# Designing a minibinder for dihydrofolate reductase

The target is dihydrofolate reductase from Bacillota.

Target sequence: MNIIAAADKNWGIGKDNRLLDHIPEDMKFFRETTKGKAVIMGKNTFLSFPNQKPLPNRLNIVLTHDESFAAEGISVCKSISDAVELAKKTYSDEDIFFIGGEAVYRDAVPFCDTAYITKIDNKYEADRFLVNFDELQDWSVKCEEMIKCESGLYITFVTYVKNK

Starting binder: SLDEAYDRARRAAKVLQEASDISEAELEREFREDWREAVRLLREEGADDILKELAAVAMYLILRRFDDAPDDIIDRFIKILYEN

A model of the two together, with the target as the first chain:
């Protein structure tokens, strides 16, 4: 299964339940990569979506222990194992994506063999972090592509894969 | 300004409309509500920069509207949004 995230130079991914920056080129990549597939996220990540609506054309699974949490167009699970079981009814492992936040990413690493990490060439004030995949001995870079955004920001799309 | 950002975003959204079967009137109504929500969220984050407002609108539209738009149309949308 896959992790997909955007992180700054210090592996920061968020501040005050918000993205560190707004990068349309990264959203285009996210859309292209996850469209028509399954996405698994924490409650705070879902609530950060504009209008608190699910991502269109995807199976949206929200992880929470909040038994009262419900929204139109989502599936709610209490564990990653339950979320994975639900997604596998329709999707293969390569079409299942963990999209955040910090706790979901941390707990998802053992279930994943691929990580799509957008490395942002900037440093932000952050209070949420992604594991540093460069420090994981059983993971390695498969490929990377740097682009210059229309804003002038540089980002690098890095694909990490788990070693056998 | 906010009005300038709105006009740029609206002009750029017409590129995406041409890749879909949404009417111009429907696009204008949907775009206006989506824009207002994006700006509200940005102001809560303290973003006053016109480029940040444009980026938030672009991300919202890419994510929620025109899901079947070809990649080159999305690239053109982003380029138009940032034109001088």

Every structure and binding outcome here is computed, not measured.

## The end of binder helix 3

Binder Arg64, in helix 3, packs on target Lys53, while Ile78, in helix 4, touches target Pro24, Glu25 and Glu150. How does R64F/I78V affect binding?

Prediction: Binding improves, and both mutations are kept. Phe64 packs on target Phe30, Arg31, Leu55, Pro56 and Arg58, while Val78 has no steady partner. An aromatic ring probably suits this greasy patch, edged with positive charge, better than arginine does.

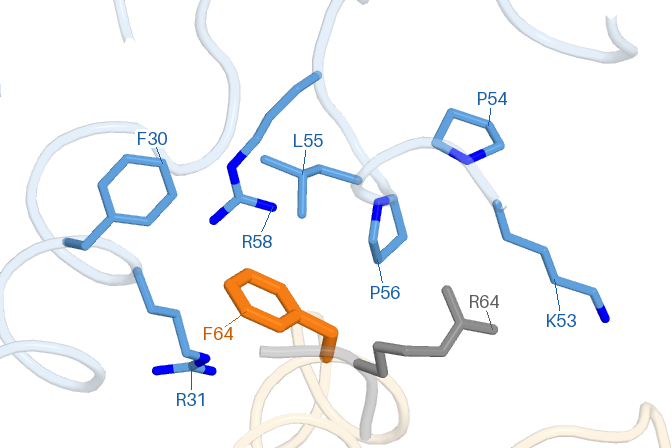
R64F beside target Phe30, Leu55 and Pro56, with the old side chain gray, the new one orange and target residues blue. Each close-up shows one of several predicted models, with close polar atoms joined by dashes; only those that persist from model to model count as bonds in the text.

Binder Tyr60 rests on target Pro50 and Phe64 on the Leu55 patch; Gln17 and Ile74 only graze the target. What does Q17F/Y60S/F64Q/I74D do to affinity?

Prediction: It falls sharply, and no reliable complex emerges. Replacing two interface rings with polar groups may strip away essential packing.

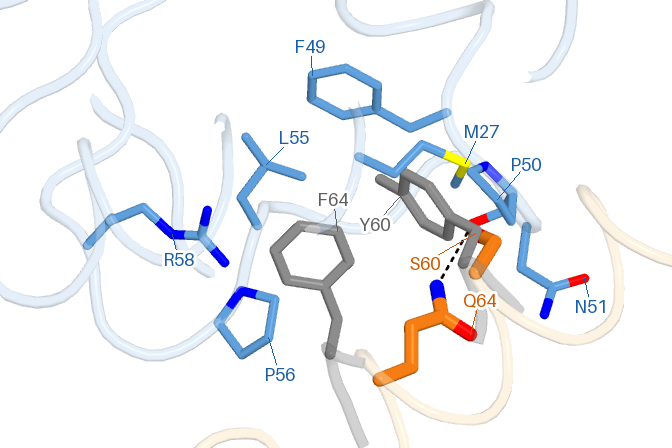
F64Q and Y60S near target Phe49, Pro50, Leu55 and Pro56.

Binder Gln17, in helix 1, brushes target Asn51, and the backbone of Phe66, ending helix 3, hydrogen-bonds to target Arg31. Is Q17E/F66V an improvement over the best design so far?

Prediction: No, it is a long step backward. The binder shifts, neither new residue holds a contact, and its Asp67 loses backbone bonds to target Arg31 and Lys35. Valine, a poor helix former, may distort the approach to the following loop.

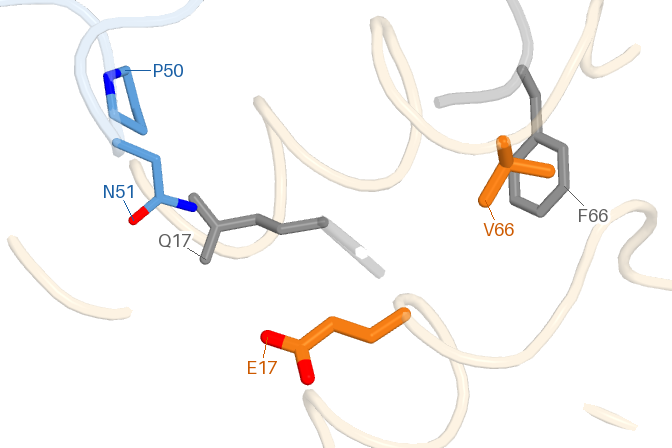
F66V and Q17E, with target Pro50 and Asn51.

Binder Met59 packs on target Pro24, Met27 and Lys28, Phe64 covers the Leu55 patch, Phe66 bonds to Arg31, and Asp34 has no steady partner. How does D34Y/M59F/F64Y/F66V affect binding?

Prediction: Binding suffers badly, with no dependable placement on the target. A rigid ring at 59 or a buried hydroxyl at 64 could fit poorly, and F66V is again a suspect.

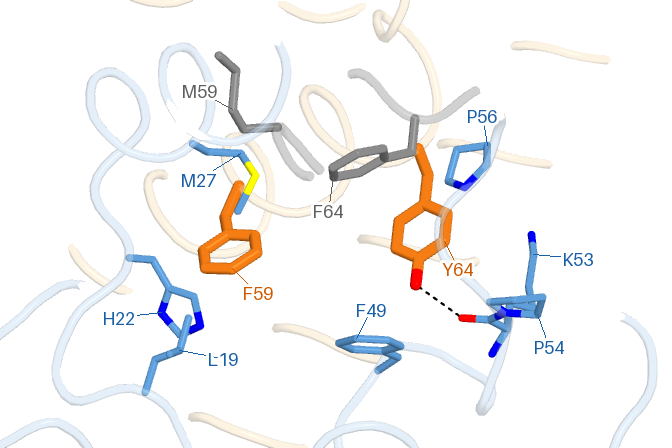
F64Y and M59F near target His22, Met27, Phe49 and Pro56.

Binder Tyr60 touches target Pro50. Asp67, in the loop after helix 3, forms salt bridges with target Arg31 and Arg58, hydrogen-bonds to Asn57 and to Arg31 and Lys35 through its backbone, and packs on Pro56. What does Y60V/D67G do to affinity?

Prediction: It drops steeply, and the binding arrangement is uncertain. Glycine removes a carboxylate from a basic site and valine offers less packing surface; either could be responsible.

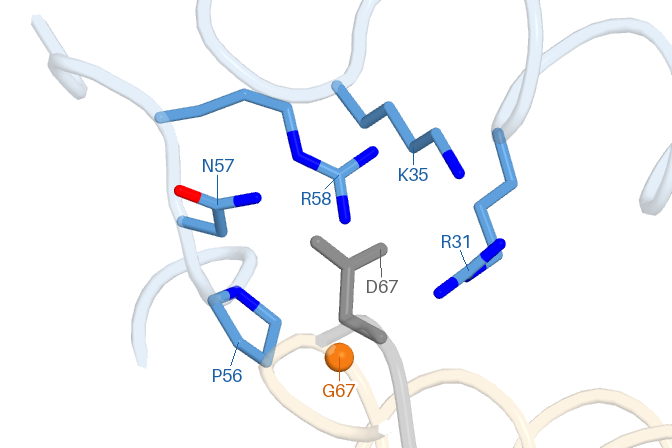
D67G beside target Arg31, Lys35, Asn57 and Arg58.

## The middle of binder helix 3

Binder Gln17 grazes target Asn51, Ala56 packs on His22, and Leu63 lies against Met27, Lys28 and Arg31, with a backbone bond to the last. Does Q17E/A56G/L63F improve on the best design so far?

Prediction: Yes, and all three mutations carry forward. Phe63 covers the same target residues plus Pro24, Glu17 hydrogen-bonds to Asn51, and Gly56 only skims His22. Binder Asp71 also gains a salt bridge to target Lys28. The broader ring plausibly fits this target helix better. Glu17's presence here also suggests that valine was the trouble in Q17E/F66V.

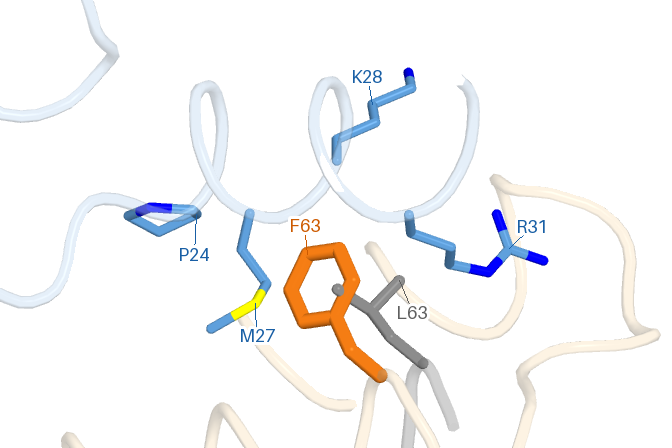
L63F against target Pro24, Met27, Lys28 and Arg31.

Binder Met59 touches target His22, Ile23 and Pro24, and Tyr60 touches Phe49, Pro50 and Leu55. Leu27 and Glu33, in binder helix 2, have no steady partners. How does L27I/E33K/M59L/Y60W affect binding?

Prediction: Binding improves, making this the best design so far. Trp60 keeps tyrosine's partners and reaches target Met27, while Leu59 retains His22 and Pro24. The helix 2 mutations add no contacts, so fuller hydrophobic packing at 60 is a reasonable, unproven explanation.

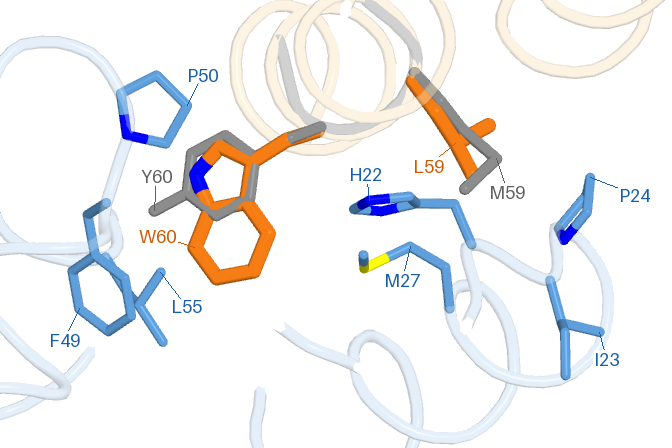
Y60W and M59L among target His22, Pro24, Met27, Phe49 and Pro50.

## The loop between binder helices 3 and 4

Binder Leu61 packs on target Pro50. In the loop, Asp68 pairs with target Lys35 and hydrogen-bonds to Asn57, and the Ala69 backbone bonds to Arg31. What does L61M/D68G/A69I do to affinity?

Prediction: It is greatly reduced. Met61 and Gly68 hold no contacts, Ile69 hardly reaches target Arg31, and binder Asp67 loses its backbone bond to that arginine. A flexible glycine beside a bulky isoleucine probably unsettles the loop.

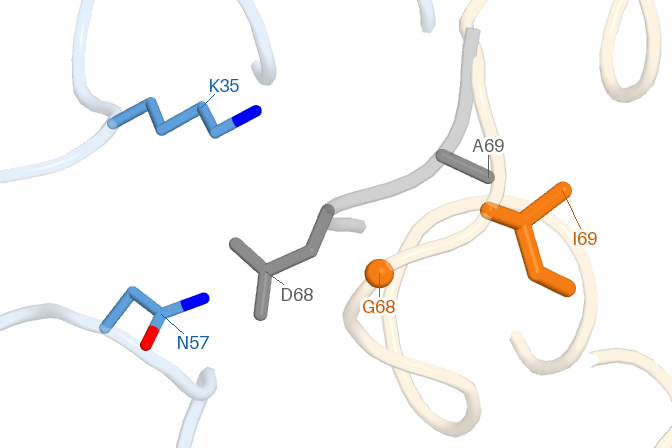
D68G and A69I near target Lys35 and Asn57.

Binder Glu17 bonds to target Asn51, Asp67 bridges to Arg31 and Arg58, and Asp71, in helix 4, bridges to Lys28 and Arg31 but sits near Glu32. Is E17N/D67W/D71W an improvement over the best design so far?

Prediction: No, it is much weaker. Asn17 keeps its bond. Trp67 packs on target Phe30, Arg31, Pro56 and Arg58 and makes backbone hydrogen bonds, while Trp71 rests on Lys28. The added packing apparently cannot repay the lost salt bridges.

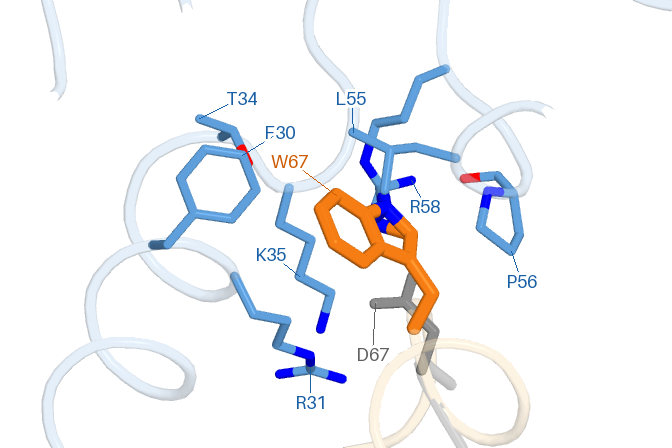
D67W among target Phe30, Arg31, Pro56 and Arg58.

Binder Leu61 touches target Pro50, Phe66 grazes Arg31, Ala69 bonds to Arg31, and Asp71 pairs with Lys28 and Arg31. How does L61R/F66E/A69E/D71Y affect binding?

Prediction: Binding suffers severely, and no trustworthy complex forms. Tyrosine cannot replace Asp71's charge, and three newly charged residues may disturb the binder's own packing. Adding acids near this basic surface is evidently not enough.

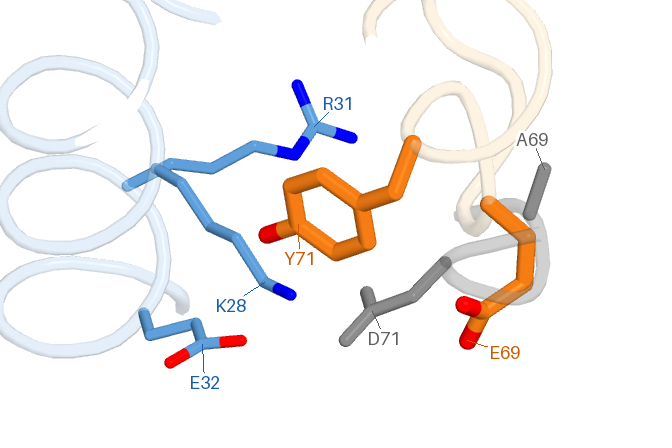
D71Y and A69E near target Lys28, Arg31 and Glu32.

Binder Gly56 skims target His22, Asp67 and Ala69 both engage Arg31, and Val78 now packs on Pro24. What does G56A/D67E/A69S/V78Q do to affinity?

Prediction: It falls a long way. Ala56 packs on target His22, but Gln78 scarcely touches Pro24 and Ser69 loses its contact. Glu67 still engages target Lys35, Asn57 and Arg58, yet loses the salt bridge and backbone bond to Arg31. Side-chain length may matter here as well as charge.

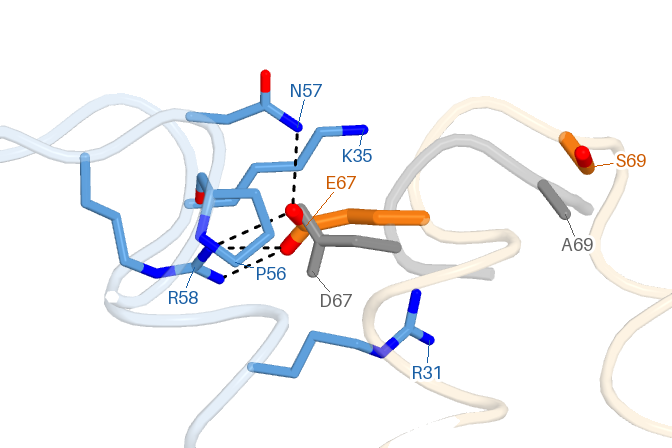
D67E and A69S beside target Arg31, Lys35, Asn57 and Arg58.

Binder Glu53 brushes target Arg18, Val57 packs on Pro50, Asp67 holds its polar network, and Ile74 packs on Arg31. Does E53W/V57I/D67V/I74K beat the best design so far?

Prediction: No, it falls far behind, without a credible bound position. Valine cannot make aspartate's salt bridges, and Lys74 would put positive charge near target Arg31, so both are plausible causes.

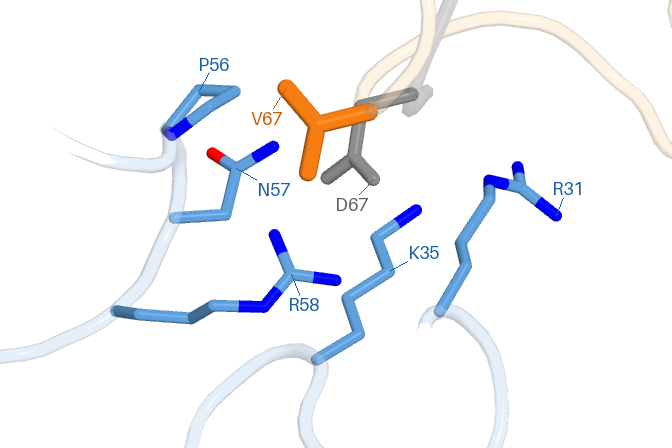
D67V, laid onto the earlier design's pose, with target Arg31, Lys35, Asn57 and Arg58.

## Around target Phe49 and Pro50

Binder Trp60 packs on target Met27, Phe49, Pro50 and Leu55; Ala19, Asp34 and Ile62 have no steady partners. How does A19S/D34E/W60M/I62V affect binding?

Prediction: Binding improves, and all four mutations are adopted. Met60 touches target His22, Met27 and Pro50, while the other three still make no steady contact. Binder Leu59 gains target Met27, and Phe64 trades Met27 and Phe30 for Phe49 and Pro50. Flexible methionine may let its neighbours settle better, so sheer size at 60 seems not to be decisive.

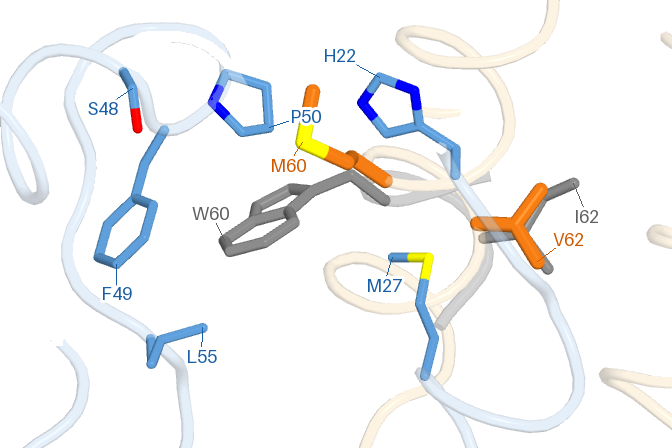
W60M and I62V, with target His22, Met27, Phe49 and Pro50.

Binder Phe63 packs on target Met27, Lys28 and Arg31, and Phe64 on Phe49, Pro50, Leu55 and Pro56. Asp68 now only grazes the target, and Asp71 bridges to Arg31. What does F63E/F64W/D68Q/D71Q do to affinity?

Prediction: It drops heavily. Trp64 keeps its partners and bonds to the target Pro54 backbone, and Gln68 bonds to Asn57. However, Glu63 touches only Met27, Gln71 offers Arg31 just a hydrogen bond, and binder Asp75 loses its bridge to target Lys28. Lost packing and charge pairing probably outweigh the new bonds.

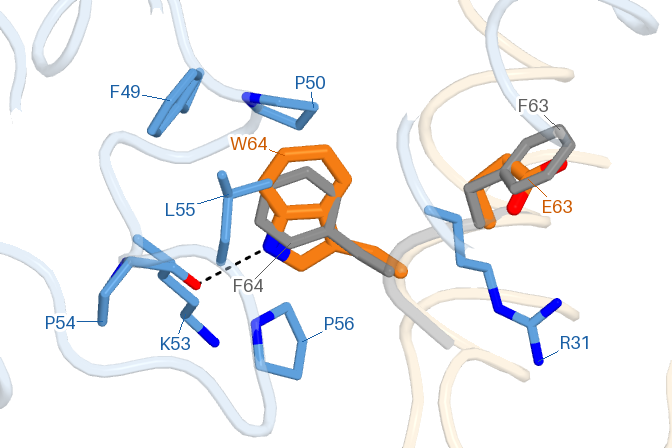
F64W and F63E near target Arg31, Phe49, Pro54 and Leu55.

Binder Glu53 now forms a salt bridge with target Arg18, and Leu61 packs on Pro50. Is E53R/L61Q an improvement over the best design so far?

Prediction: No, it is on par and is not adopted. Arg53 loses the bridge, Gln61 still packs on target Pro50, and binder Met60 gains target Phe49. Both positions seem tolerant, though opposing effects could cancel.

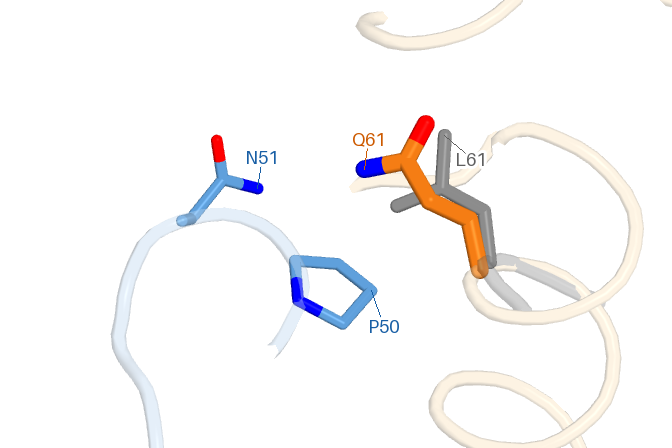
L61Q beside target Pro50 and Asn51.

Binder Phe64 covers target Phe49, Pro50, Leu55 and Pro56, and Tyr82, in helix 4, packs on Pro24. How does F64L/Y82W affect binding?

Prediction: Binding suffers. Trp82 keeps target Pro24, but Leu64 reaches only the two prolines. The likely cost is lost packing on Phe49 and Leu55.

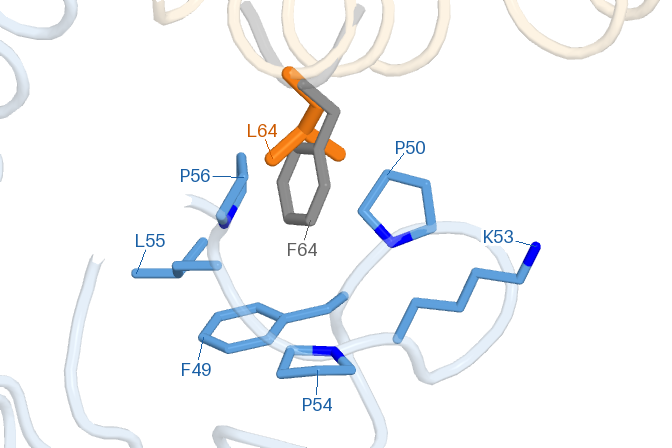
F64L among target Phe49, Pro50, Leu55 and Pro56.

## What the target wants

The best design overall is the candidate that introduced A19S/D34E/W60M/I62V, predicted to bind far better than the starting binder, with a confidently modelled interface.

Final binder: SLDEAYDRARRAAKVLEESSDISEAEIEREFRKEWREAVRLLREEGADDILKELAGVALMLVFFRFDDAPDDIIDRFVKILYEN

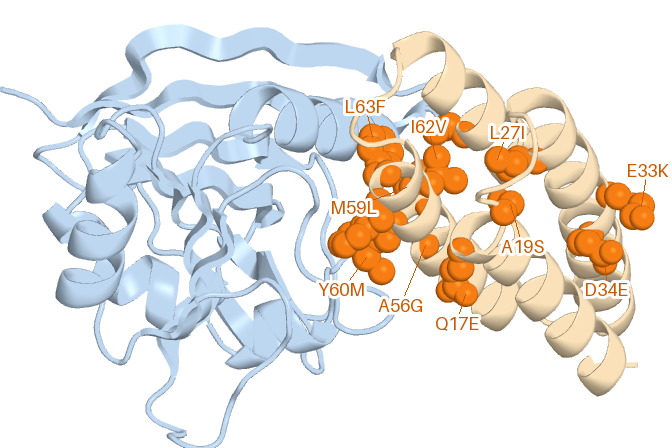
The final complex, with the target pale blue, the binder pale orange and side chains that differ from the start as orange spheres.

Mutations always came in groups, so preferences at single positions are inferences. The predictions favor a hydrophobic face on binder helix 3: leucine at 59 against target His22, Pro24 and Met27; methionine at 60 between Met27 and Pro50; phenylalanine at 63 along Met27, Lys28 and Arg31; and phenylalanine at 64 over Phe49, Pro50, Leu55 and Pro56.

They also favor acids facing the target's basic edge. Binder Asp67 engages target Arg31, Lys35, Asn57 and Arg58, while Asp71 pairs with Arg31 and Asp75 with Lys28. The Ala69 backbone and Ile74 further support the contact with Arg31. At the margins, binder Glu17 bonds to target Asn51, Val78 and Tyr82 cover Pro24, and positions 53 and 61 appear to allow some variety.

The predictions argue against small or charged replacements on the hydrophobic face, valine at 66, and remodelling the loop at 67 to 69. Every candidate that replaced binder Asp67 or Asp71 is predicted to bind far worse, even when it added new packing or hydrogen bonds.